# Editing an antibody Fv against a Bacillota serine acetyltransferase

The starting design is an antibody Fv whose two chains sit on neighbouring patches of a serine acetyltransferase from Bacillota. All structures and binding changes reported here are predictions of a computational model, not experimental observations.

Target sequence: MGFNKIFYFLIKHRNNPLLGKLFTSLLKLLGLELPQSVILGKNVIFPHLGGNIVIHPDTIIGDNVNIYHGVTIGRADAHISREISKLKNIIIEDNVNLFAGAKILGKEDNLIVRSGTIVGANSVLLTSTQPNEIWVGIPAKKIGAR

Starting design: VH: QVQLQESGPGLVAPSQSLSITCTVSGFSLSAKAINWVRQPPGKGLEWLGMIVSEDYIKYNSALKSRLSISKDNSKSQVFLKMNSLHTDDTARYYCARRYQTALGYWGQGTTLTVSS VL: DIVLTQSPASLSASVGETVTITCRASGNIYYILAWYQQKQGKSPQLLVYSAANLMDGVPSRFSGSGSGTQYSLKINSLQPEDFGSYYCQHSMGFLLTFGGGTKLEIK

This is the structural model for those sequences.
Amino acid sequence: MGFNKIFYFLIKHRNNPLLGKLFTSLLKLLGLELPQSVILGKNVIFPHLGGNIVIHPDTIIGDNVNIYHGVTIGRADAHISREISKLKNIIIEDNVNLFAGAKILGKEDNLIVRSGTIVGANSVLLTSTQPNEIWVGIPAKKIGAR
Amino acid sequence: QVQLQESGPGLVAPSQSLSITCTVSGFSLSAKAINWVRQPPGKGLEWLGMIVSEDYIKYNSALKSRLSISKDNSKSQVFLKMNSLHTDDTARYYCARRYQTALGYWGQGTTLTVSS
Amino acid sequence: DIVLTQSPASLSASVGETVTITCRASGNIYYILAWYQQKQGKSPQLLVYSAANLMDGVPSRFSGSGSGTQYSLKINSLQPEDFGSYYCQHSMGFLLTFGGGTKLEIK
Repeated sequence: MGFNKIFYFLIKHRNNPLLGKLFTSLLKLLGLELPQSVILGKNVIFPHLGGNIVIHPDTIIGDNVNIYHGVTIGRADAHISREISKLKNIIIEDNVNLFAGAKILGKEDNLIVRSGTIVGANSVLLTSTQPNEIWVGIPAKKIGAR
Repeated sequence: QVQLQESGPGLVAPSQSLSITCTVSGFSLSAKAINWVRQPPGKGLEWLGMIVSEDYIKYNSALKSRLSISKDNSKSQVFLKMNSLHTDDTARYYCARRYQTALGYWGQGTTLTVSS
Repeated sequence: DIVLTQSPASLSASVGETVTITCRASGNIYYILAWYQQKQGKSPQLLVYSAANLMDGVPSRFSGSGSGTQYSLKINSLQPEDFGSYYCQHSMGFLLTFGGGTKLEIK
């Protein structure tokens, strides 16, 4: 069985009532921190499997999303305690592409990456987008649309 | 202590519109998604839609053209509006808050009767 | 979209019996299935989430199981308070789908 098949088996079965915590721990060892609480849509693809991917527990991911290696979906306010943080949900809508090393960082309320958005490699997105936008840079700025 | 309570008009004529209010307490409305579910008399449960924020709302596709969900975080209220009512819209209407992948907290429901 | 088919639609049983209610999904739902109890005139109550996780306060005589497309709710040693309607539910992203329900009546 190839590593690709094992990786996606663990993702698909991470909510198993008996073995799910083992599966999420194995995923973390393979470079993907994907909590059981994350809502995951159909056909979410990790083109380079793991590789230091961290996904915040309050994340909701839609259908046909690509998440490259080195992506962080997390808090922009990590310097303050979680008890004080005002981050609600991070929402990655359908058909979004998060390229290698992109950081999706929320600090207050909901952060919504709208359908069809592209976040460029190593870019740091700190605000919600509109559909089909292309965002790049540190901090990320809109540079176009698809 | 998480609580949800629905209130609505009770009786409405066909072709009119409906507005039902869900008042929440024990949690911040801005932090949680609220779902709407209805149940016709003697029938099963039907999901109507949900709201996370005023910029993120999803609807049951079969009813989308007639539904509008909105909220007022400062009043801790969520609103369900439905236009062009039919007698088939007679049901008990619930608001509910998500727990894990399910609906863990429900209001008591409010009955809407659509009748001439 | 996923369609949930519950069976049976209705069921008569006596206090002390063990019953099983089934929910079949039109495609693999990977344990993302919940069970609700609804007593006459009351709101639904979440019993089980993620196929087998009991909510706090739910008696241990209730158990959920299943995988793939086939899921079950088992009630051991029925009590008078267990009679009512039962619904399964799946969520796909933010979209929720309910099964048609099973009415459990006293024999």

Binder residues carry the prefix H: (heavy) or L: (light), and unprefixed residues belong to the target. Numbering is sequential along each chain.

In the heavy chain, H:Ala31 meets Lys88, H:Arg98 meets Ile39, and CDR-H2 covers strand residues Ile91 and Ile112 along with Glu93 and Arg114. In the light chain, L:Tyr30, L:Tyr31 and L:Ala52 lie along the helix end and loop from Lys12 to Pro17, while L:Met92 and L:Phe94 reach Lys42 and Ile60. Each step edits the baseline, meaning the best design so far.

## 1. L:Y31D

L:Tyr31, in CDR-L1, hydrogen-bonds to His13 and Asn16 and also lies against Asn15 and Pro17. L:Y31D is likely to be strongly detrimental to binding, and the baseline stays. The variant cannot be placed reliably, perhaps because this uncharged loop compensates poorly for desolvating a carboxylate.

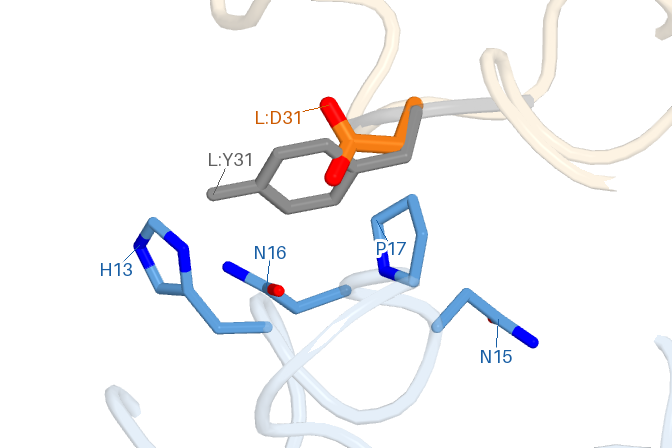
L:Y31D overlaid on the earlier pose near His13, Asn15, Asn16 and Pro17, with the old side chain gray, the new one orange and target residues blue. Dashes in these pictures mark polar contacts in a single prediction; some don't hold up in repeat predictions, and the text doesn't count them.

## 2. L:Y31S

Serine replaces the same tyrosine at the His13–Pro17 stretch. The variant is predicted to roughly keep the baseline's affinity and is not adopted. L:Ser31 only grazes Asn16 and Pro17, but H:Ser30 gains a hydrogen bond to Lys88 and L:Phe94 reaches Gly62. These gains may offset the missing ring.

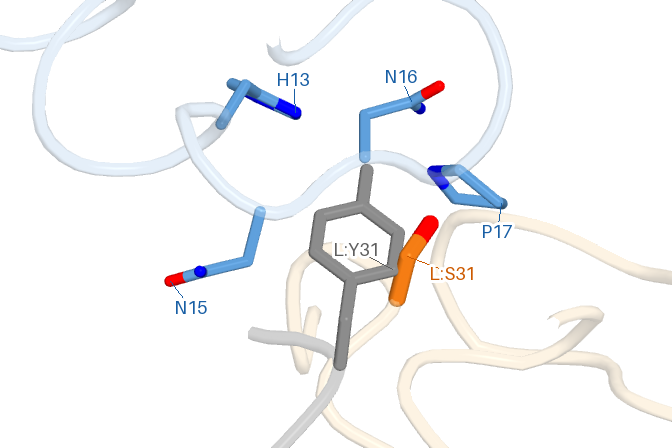
L:Y31S beside His13, Asn15, Asn16 and Pro17.

## 3. L:Y31K and L:S50D

Lysine replaces L:Tyr31, and aspartate replaces L:Ser50, which brushes Asn15 and Pro17 from CDR-L2. Modelled binding is far looser, so both edits are dropped. No dependable pose emerges. Charges beside this neutral loop may be costly, though neither edit is isolated.

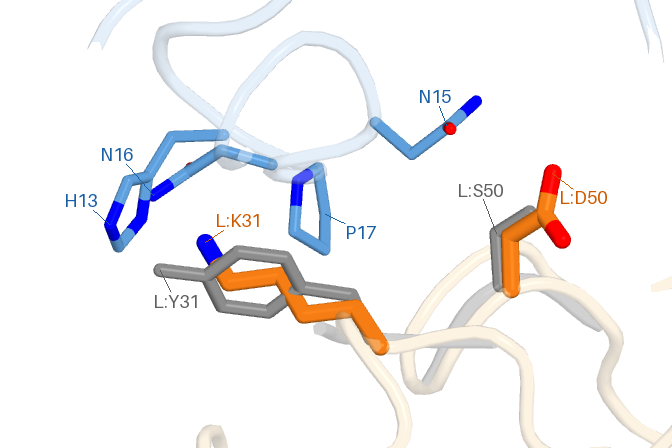
L:Y31K and L:S50D overlaid on the earlier pose near His13, Asn15, Asn16 and Pro17.

## 4. L:G93A

L:Gly93, in CDR-L3, has only slight contact with Ile39. L:G93A is likely to be about neutral for binding, and the baseline is unchanged. The alanine skims Ile39, Leu40 and Gly41, suggesting that a methyl group fits but buries little.

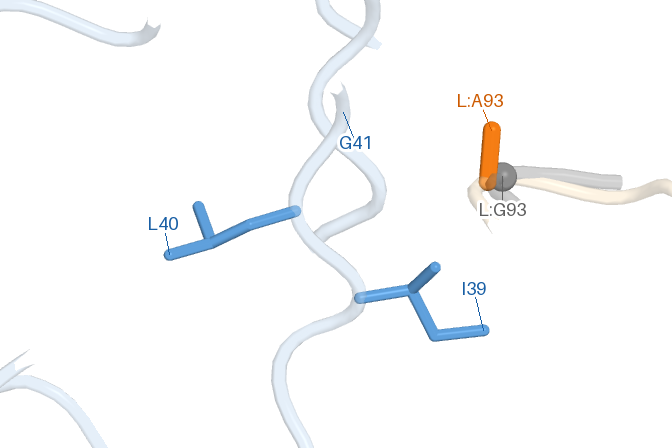
L:G93A beside Ile39, Leu40 and Gly41.

## 5. L:Y30R and L:G93S

L:Tyr30 rests against Lys12 and His13, while L:Gly93 grazes Ile39. The double variant is expected to lose much affinity and is discarded. Its placement is uncertain. Repulsion between arginine and Lys12 is plausible, but the serine may also contribute.

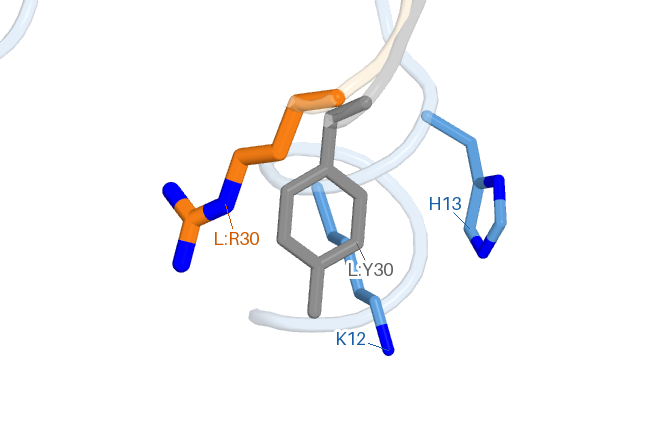
L:Y30R beside Lys12 and His13.

## 6. H:D55S

H:Asp55, in CDR-H2, makes a backbone hydrogen bond with Arg114. With serine here, predicted binding is far tighter, and the variant becomes the baseline.

H:Ser55 hydrogen-bonds to both Glu93 and Arg114. A hydroxyl can donate to the acid and accept from the base, whereas aspartate was probably repelled by Glu93. Elsewhere, the H:Ser30–Lys88 bond and L:Phe94–Gly62 contact form, while L:Tyr31 loses His13.

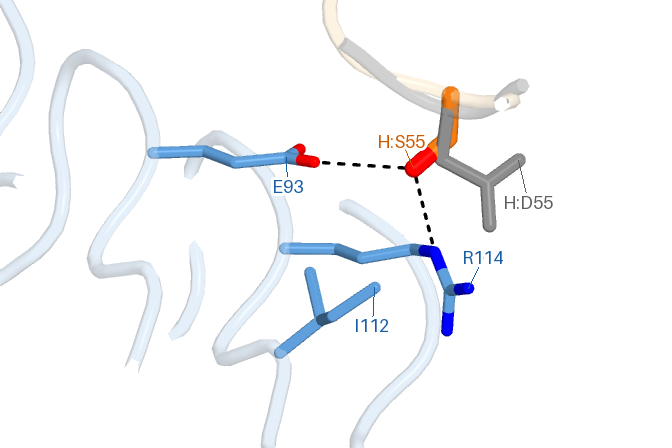
H:D55S near Glu93, Ile112 and Arg114, with the old binder overlaid on the new pose.

## 7. L:Y31I

L:Tyr31 now hydrogen-bonds to Asn16 and leans on Pro17. L:Y31I is likely to harm binding severely and is not kept. The model finds no convincing pose. Since serine was tolerated earlier, a branched, wholly nonpolar side chain may simply suit this polar loop poorly.

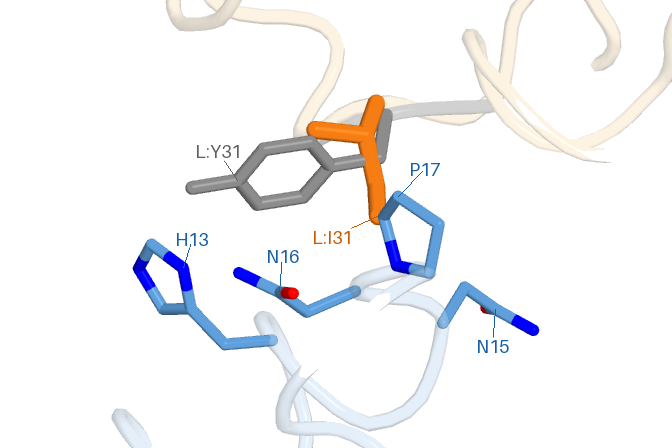
L:Y31I overlaid on the earlier pose near His13, Asn15, Asn16 and Pro17.

## 8. H:V52I and H:S53V

In this baseline H:Val52 contacts Ile60, and H:Ser53 lightly touches Ile91, Glu93 and Ile112. The variant is predicted to gain affinity, and both edits are carried forward.

H:Ile52 sits against Ile91, and H:Val53 against Ile91 and Ile112. H:Tyr56 also gains contact with Ile91, while L:Ile32 loses Asn15. Together, the aliphatic side chains probably cover the hydrophobic strand surface more fully.

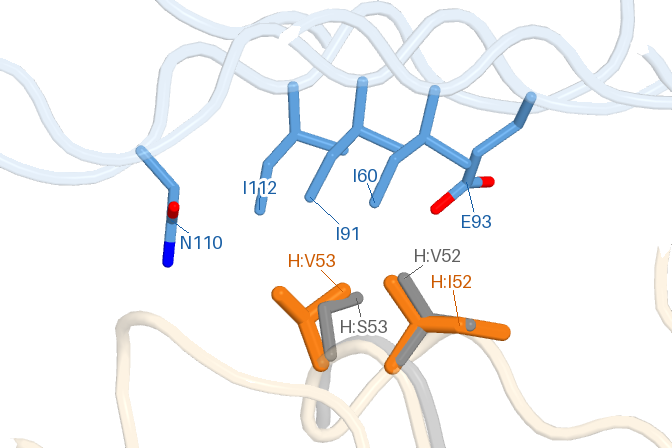
H:V52I and H:S53V among Ile60, Ile91, Glu93, Asn110 and Ile112.

## 9. H:Y56I

H:Tyr56 lies across Ile91, Glu93 and Asp94 and hydrogen-bonds to Asp94. The isoleucine variant binds far more loosely in the model and is set aside. H:Ile56 retains only Glu93, and the H:Ser30–Lys88 bond disappears. Isoleucine apparently lacks the ring's reach and flat face.

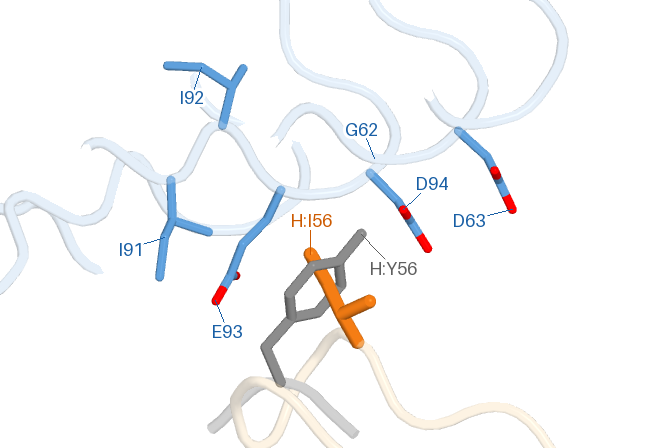
H:Y56I among Gly62, Asp63, Ile91, Ile92, Glu93 and Asp94.

## 10. H:A31G and L:I32N

H:Ala31, in CDR-H1, contacts Lys88 and makes a backbone hydrogen bond with Asn89; L:Ile32 grazes Asn15. The pair is likely to be detrimental to binding, so the baseline stands.

The glycine keeps only faint contacts, and the asparagine has no stable one. H:Ser30 loses its bonds to Lys88 and Asn110, and H:Tyr56 leaves Ile91, although H:Ile52 gains Ile60 and L:Asn53 gains Pro17. Glycine may loosen CDR-H1, but its effect is not isolated.

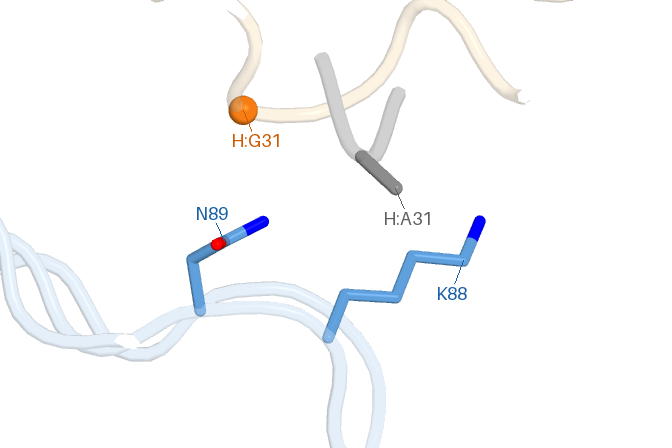
H:A31G beside Lys88 and Asn89.

## 11. H:K58Y and L:Y31R

H:Lys58 forms salt bridges with Asp63 and Asp94, while L:Tyr31 engages Asn16 and Pro17. The variant is expected to lose a great deal of affinity and is dropped. The Fv adopts a different pose, in which H:Tyr58 hydrogen-bonds to Glu93 and L:Arg31 has no lasting contact. Losing either the charge pairing or the loop contact could be responsible.

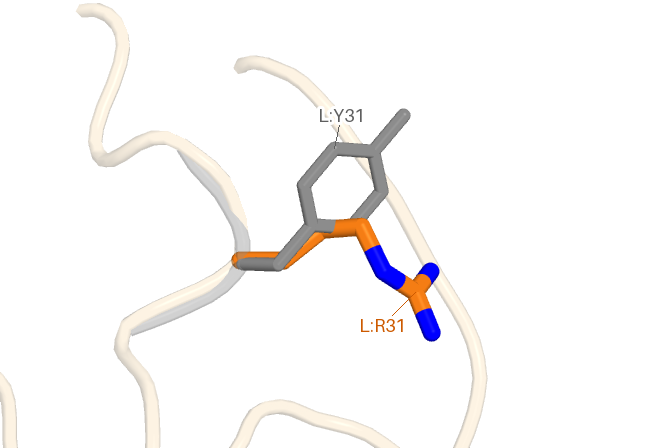
L:Y31R with the old binder overlaid on the new pose, where no target residue is close enough to be drawn.

## 12. L:N53D

L:Asn53, in CDR-L2, just reaches Pro17. With aspartate, predicted binding is looser, and the edit is not retained. The same faint contact persists, so contacts do not explain the loss; an unpaired charge may be the cost.

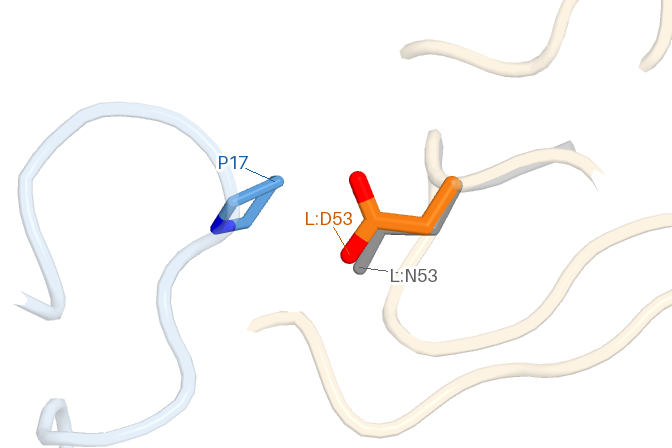
L:N53D beside Pro17.

## 13. H:Y56F and H:T101Y

H:Tyr56 spans Ile91, Glu93 and Asp94, bonding to the last, whereas H:Thr101 in CDR-H3 has no consistent contact. The pair is likely to benefit binding and enters the baseline.

H:Phe56 covers Gly62, Ile91 and Glu93, so the Asp94 hydrogen bond appears dispensable in this combination. H:Tyr101 lies against Ile39 and hydrogen-bonds to the Leu40 backbone. Keeping one ring while adding another plausibly enlarges the interface, though the credit cannot be divided.

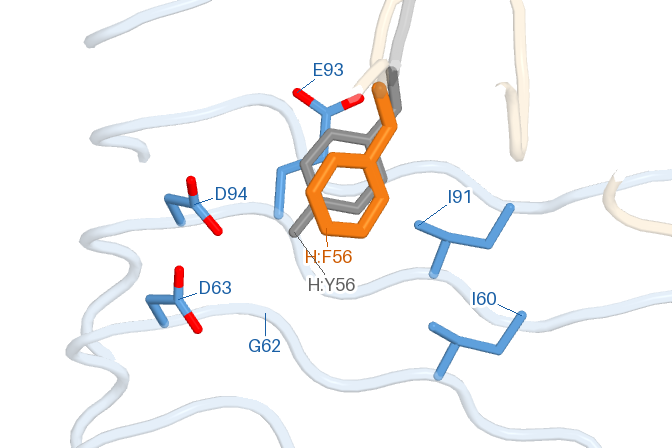
H:Y56F among Ile60, Gly62, Asp63, Ile91, Glu93 and Asp94.

## 14. H:S55I and L:L95F

H:Ser55 hydrogen-bonds to Glu93 and Arg114, and L:Leu95 brushes Lys42. The variant is predicted to lose affinity sharply and is discarded.

H:Ile55 touches Ile112 and Arg114 without either bond, and L:Phe95 has no stable contact. H:Val53 trades Ile91 for Asn110, while H:Ser28 and H:Ser30 lose their bonds to Lys88. The missing hydroxyl is a plausible cause, consistent with step 6, but L:L95F may contribute.

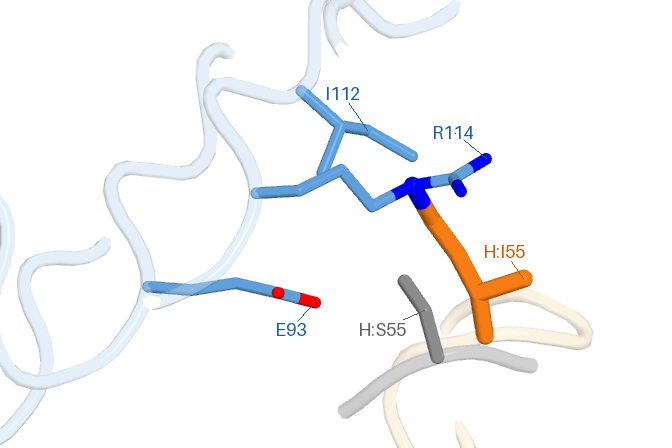
H:S55I beside Glu93, Ile112 and Arg114.

## 15. L:Y30K and L:Y31F

L:Tyr30 rests on Lys12 and His13. In this baseline, L:Tyr31 bonds to His13 and Asn16 and contacts Asn15 and Pro17. Computed binding is much looser with these edits, and neither is kept.

L:Lys30 retains both neighbours, but L:Phe31 touches only Asn16 and Pro17 and makes no hydrogen bond. L:Ile32 gains Asn15, and L:Phe94 loses Gly62. Positive charge beside Lys12, the lost hydroxyl, or both may be responsible.

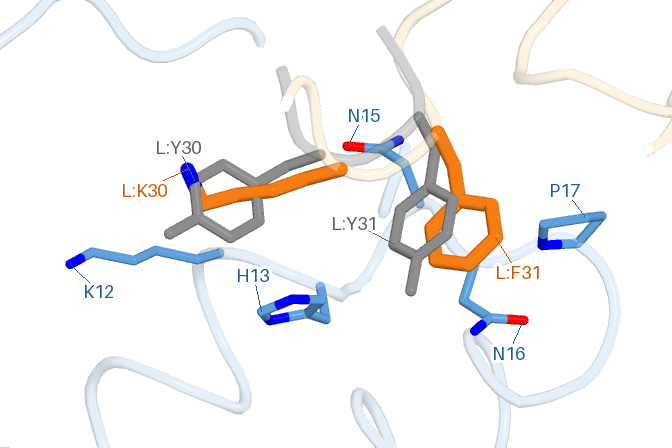
L:Y30K and L:Y31F along Lys12, His13, Asn15, Asn16 and Pro17.

## 16. H:R98E and L:N53G

H:Arg98 lightly touches Ile39 and Ile60, and L:Asn53 grazes Pro17. The pair is likely to be highly detrimental to binding, leaving the baseline in place.

H:Glu98 still skims Ile39, while L:Gly53 has no steady partner. H:Phe56 loses Glu93, and H:Tyr101 loses its bond to Leu40. The charge reversal may disturb CDR-H3, although these slight direct contacts explain little.

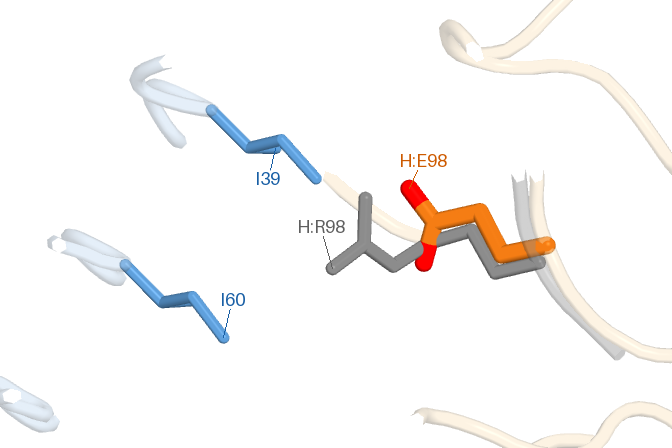
H:R98E beside Ile39 and Ile60.

## 17. H:A31S and H:F56N

H:Ala31 engages Lys88 and Asn89, and H:Phe56 covers Gly62, Ile91 and Glu93. The variant is expected to lose affinity and is not adopted.

H:Ser31 preserves the alanine's contacts, whereas H:Asn56 exchanges the ring's packing for a hydrogen bond to Glu93. The H:Lys58–Asp63 salt bridge and L:Phe94–Gly41 contact also vanish. Ring loss is the likelier cause, in line with step 9.

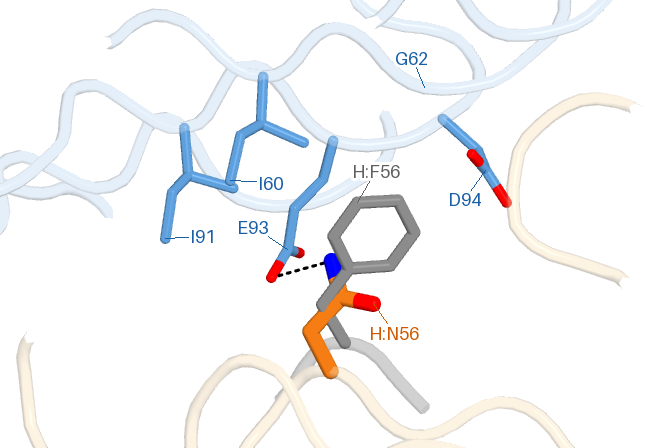
H:F56N among Ile60, Gly62, Ile91, Glu93 and Asp94.

## The best design and what the target favors

The best design comes from step 13 and carries H:V52I, H:S53V, H:D55S, H:Y56F and H:T101Y, with the light chain unchanged. It has a confidently modelled interface and is predicted to bind far more tightly than the start.

Final design: VH: QVQLQESGPGLVAPSQSLSITCTVSGFSLSAKAINWVRQPPGKGLEWLGMIIVESFIKYNSALKSRLSISKDNSKSQVFLKMNSLHTDDTARYYCARRYQYALGYWGQGTTLTVSS VL: DIVLTQSPASLSASVGETVTITCRASGNIYYILAWYQQKQGKSPQLLVYSAANLMDGVPSRFSGSGSGTQYSLKINSLQPEDFGSYYCQHSMGFLLTFGGGTKLEIK

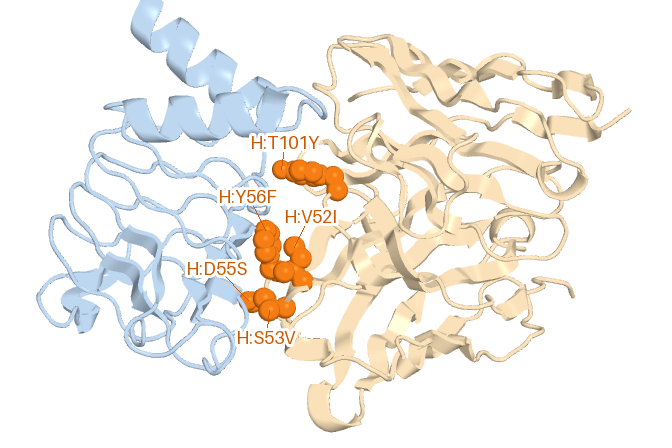
The final complex, with the target pale blue, the binder pale orange and side chains that differ from the start shown as orange spheres.

The predictions favor a CDR-H2 that matches the target's mixed surface: aliphatic side chains at H:52 and H:53 near Ile91 and Ile112, a small hydroxyl at H:55 between Glu93 and Arg114, and an aromatic ring at H:56. The best model also pairs H:Lys58 with Asp63 and Asp94, and holds Lys88 through H:Ser28, H:Ser30 and H:Ala31. H:Tyr101 and L:Phe94 supply rings around Ile39.

Along Lys12–Pro17, the predictions favor keeping tyrosines at L:30 and L:31. Serine, which also bears a hydroxyl, is the only tested replacement tolerated at L:31.

They disfavor aspartate at H:55 or L:53, aspartate or isoleucine at L:31, and isoleucine at H:56. Less certainly, because the evidence comes from paired edits, they also argue against positive charge at L:30 or L:31, isoleucine at H:55, asparagine at H:56, glycine at H:31, and replacing H:Lys58 or H:Arg98.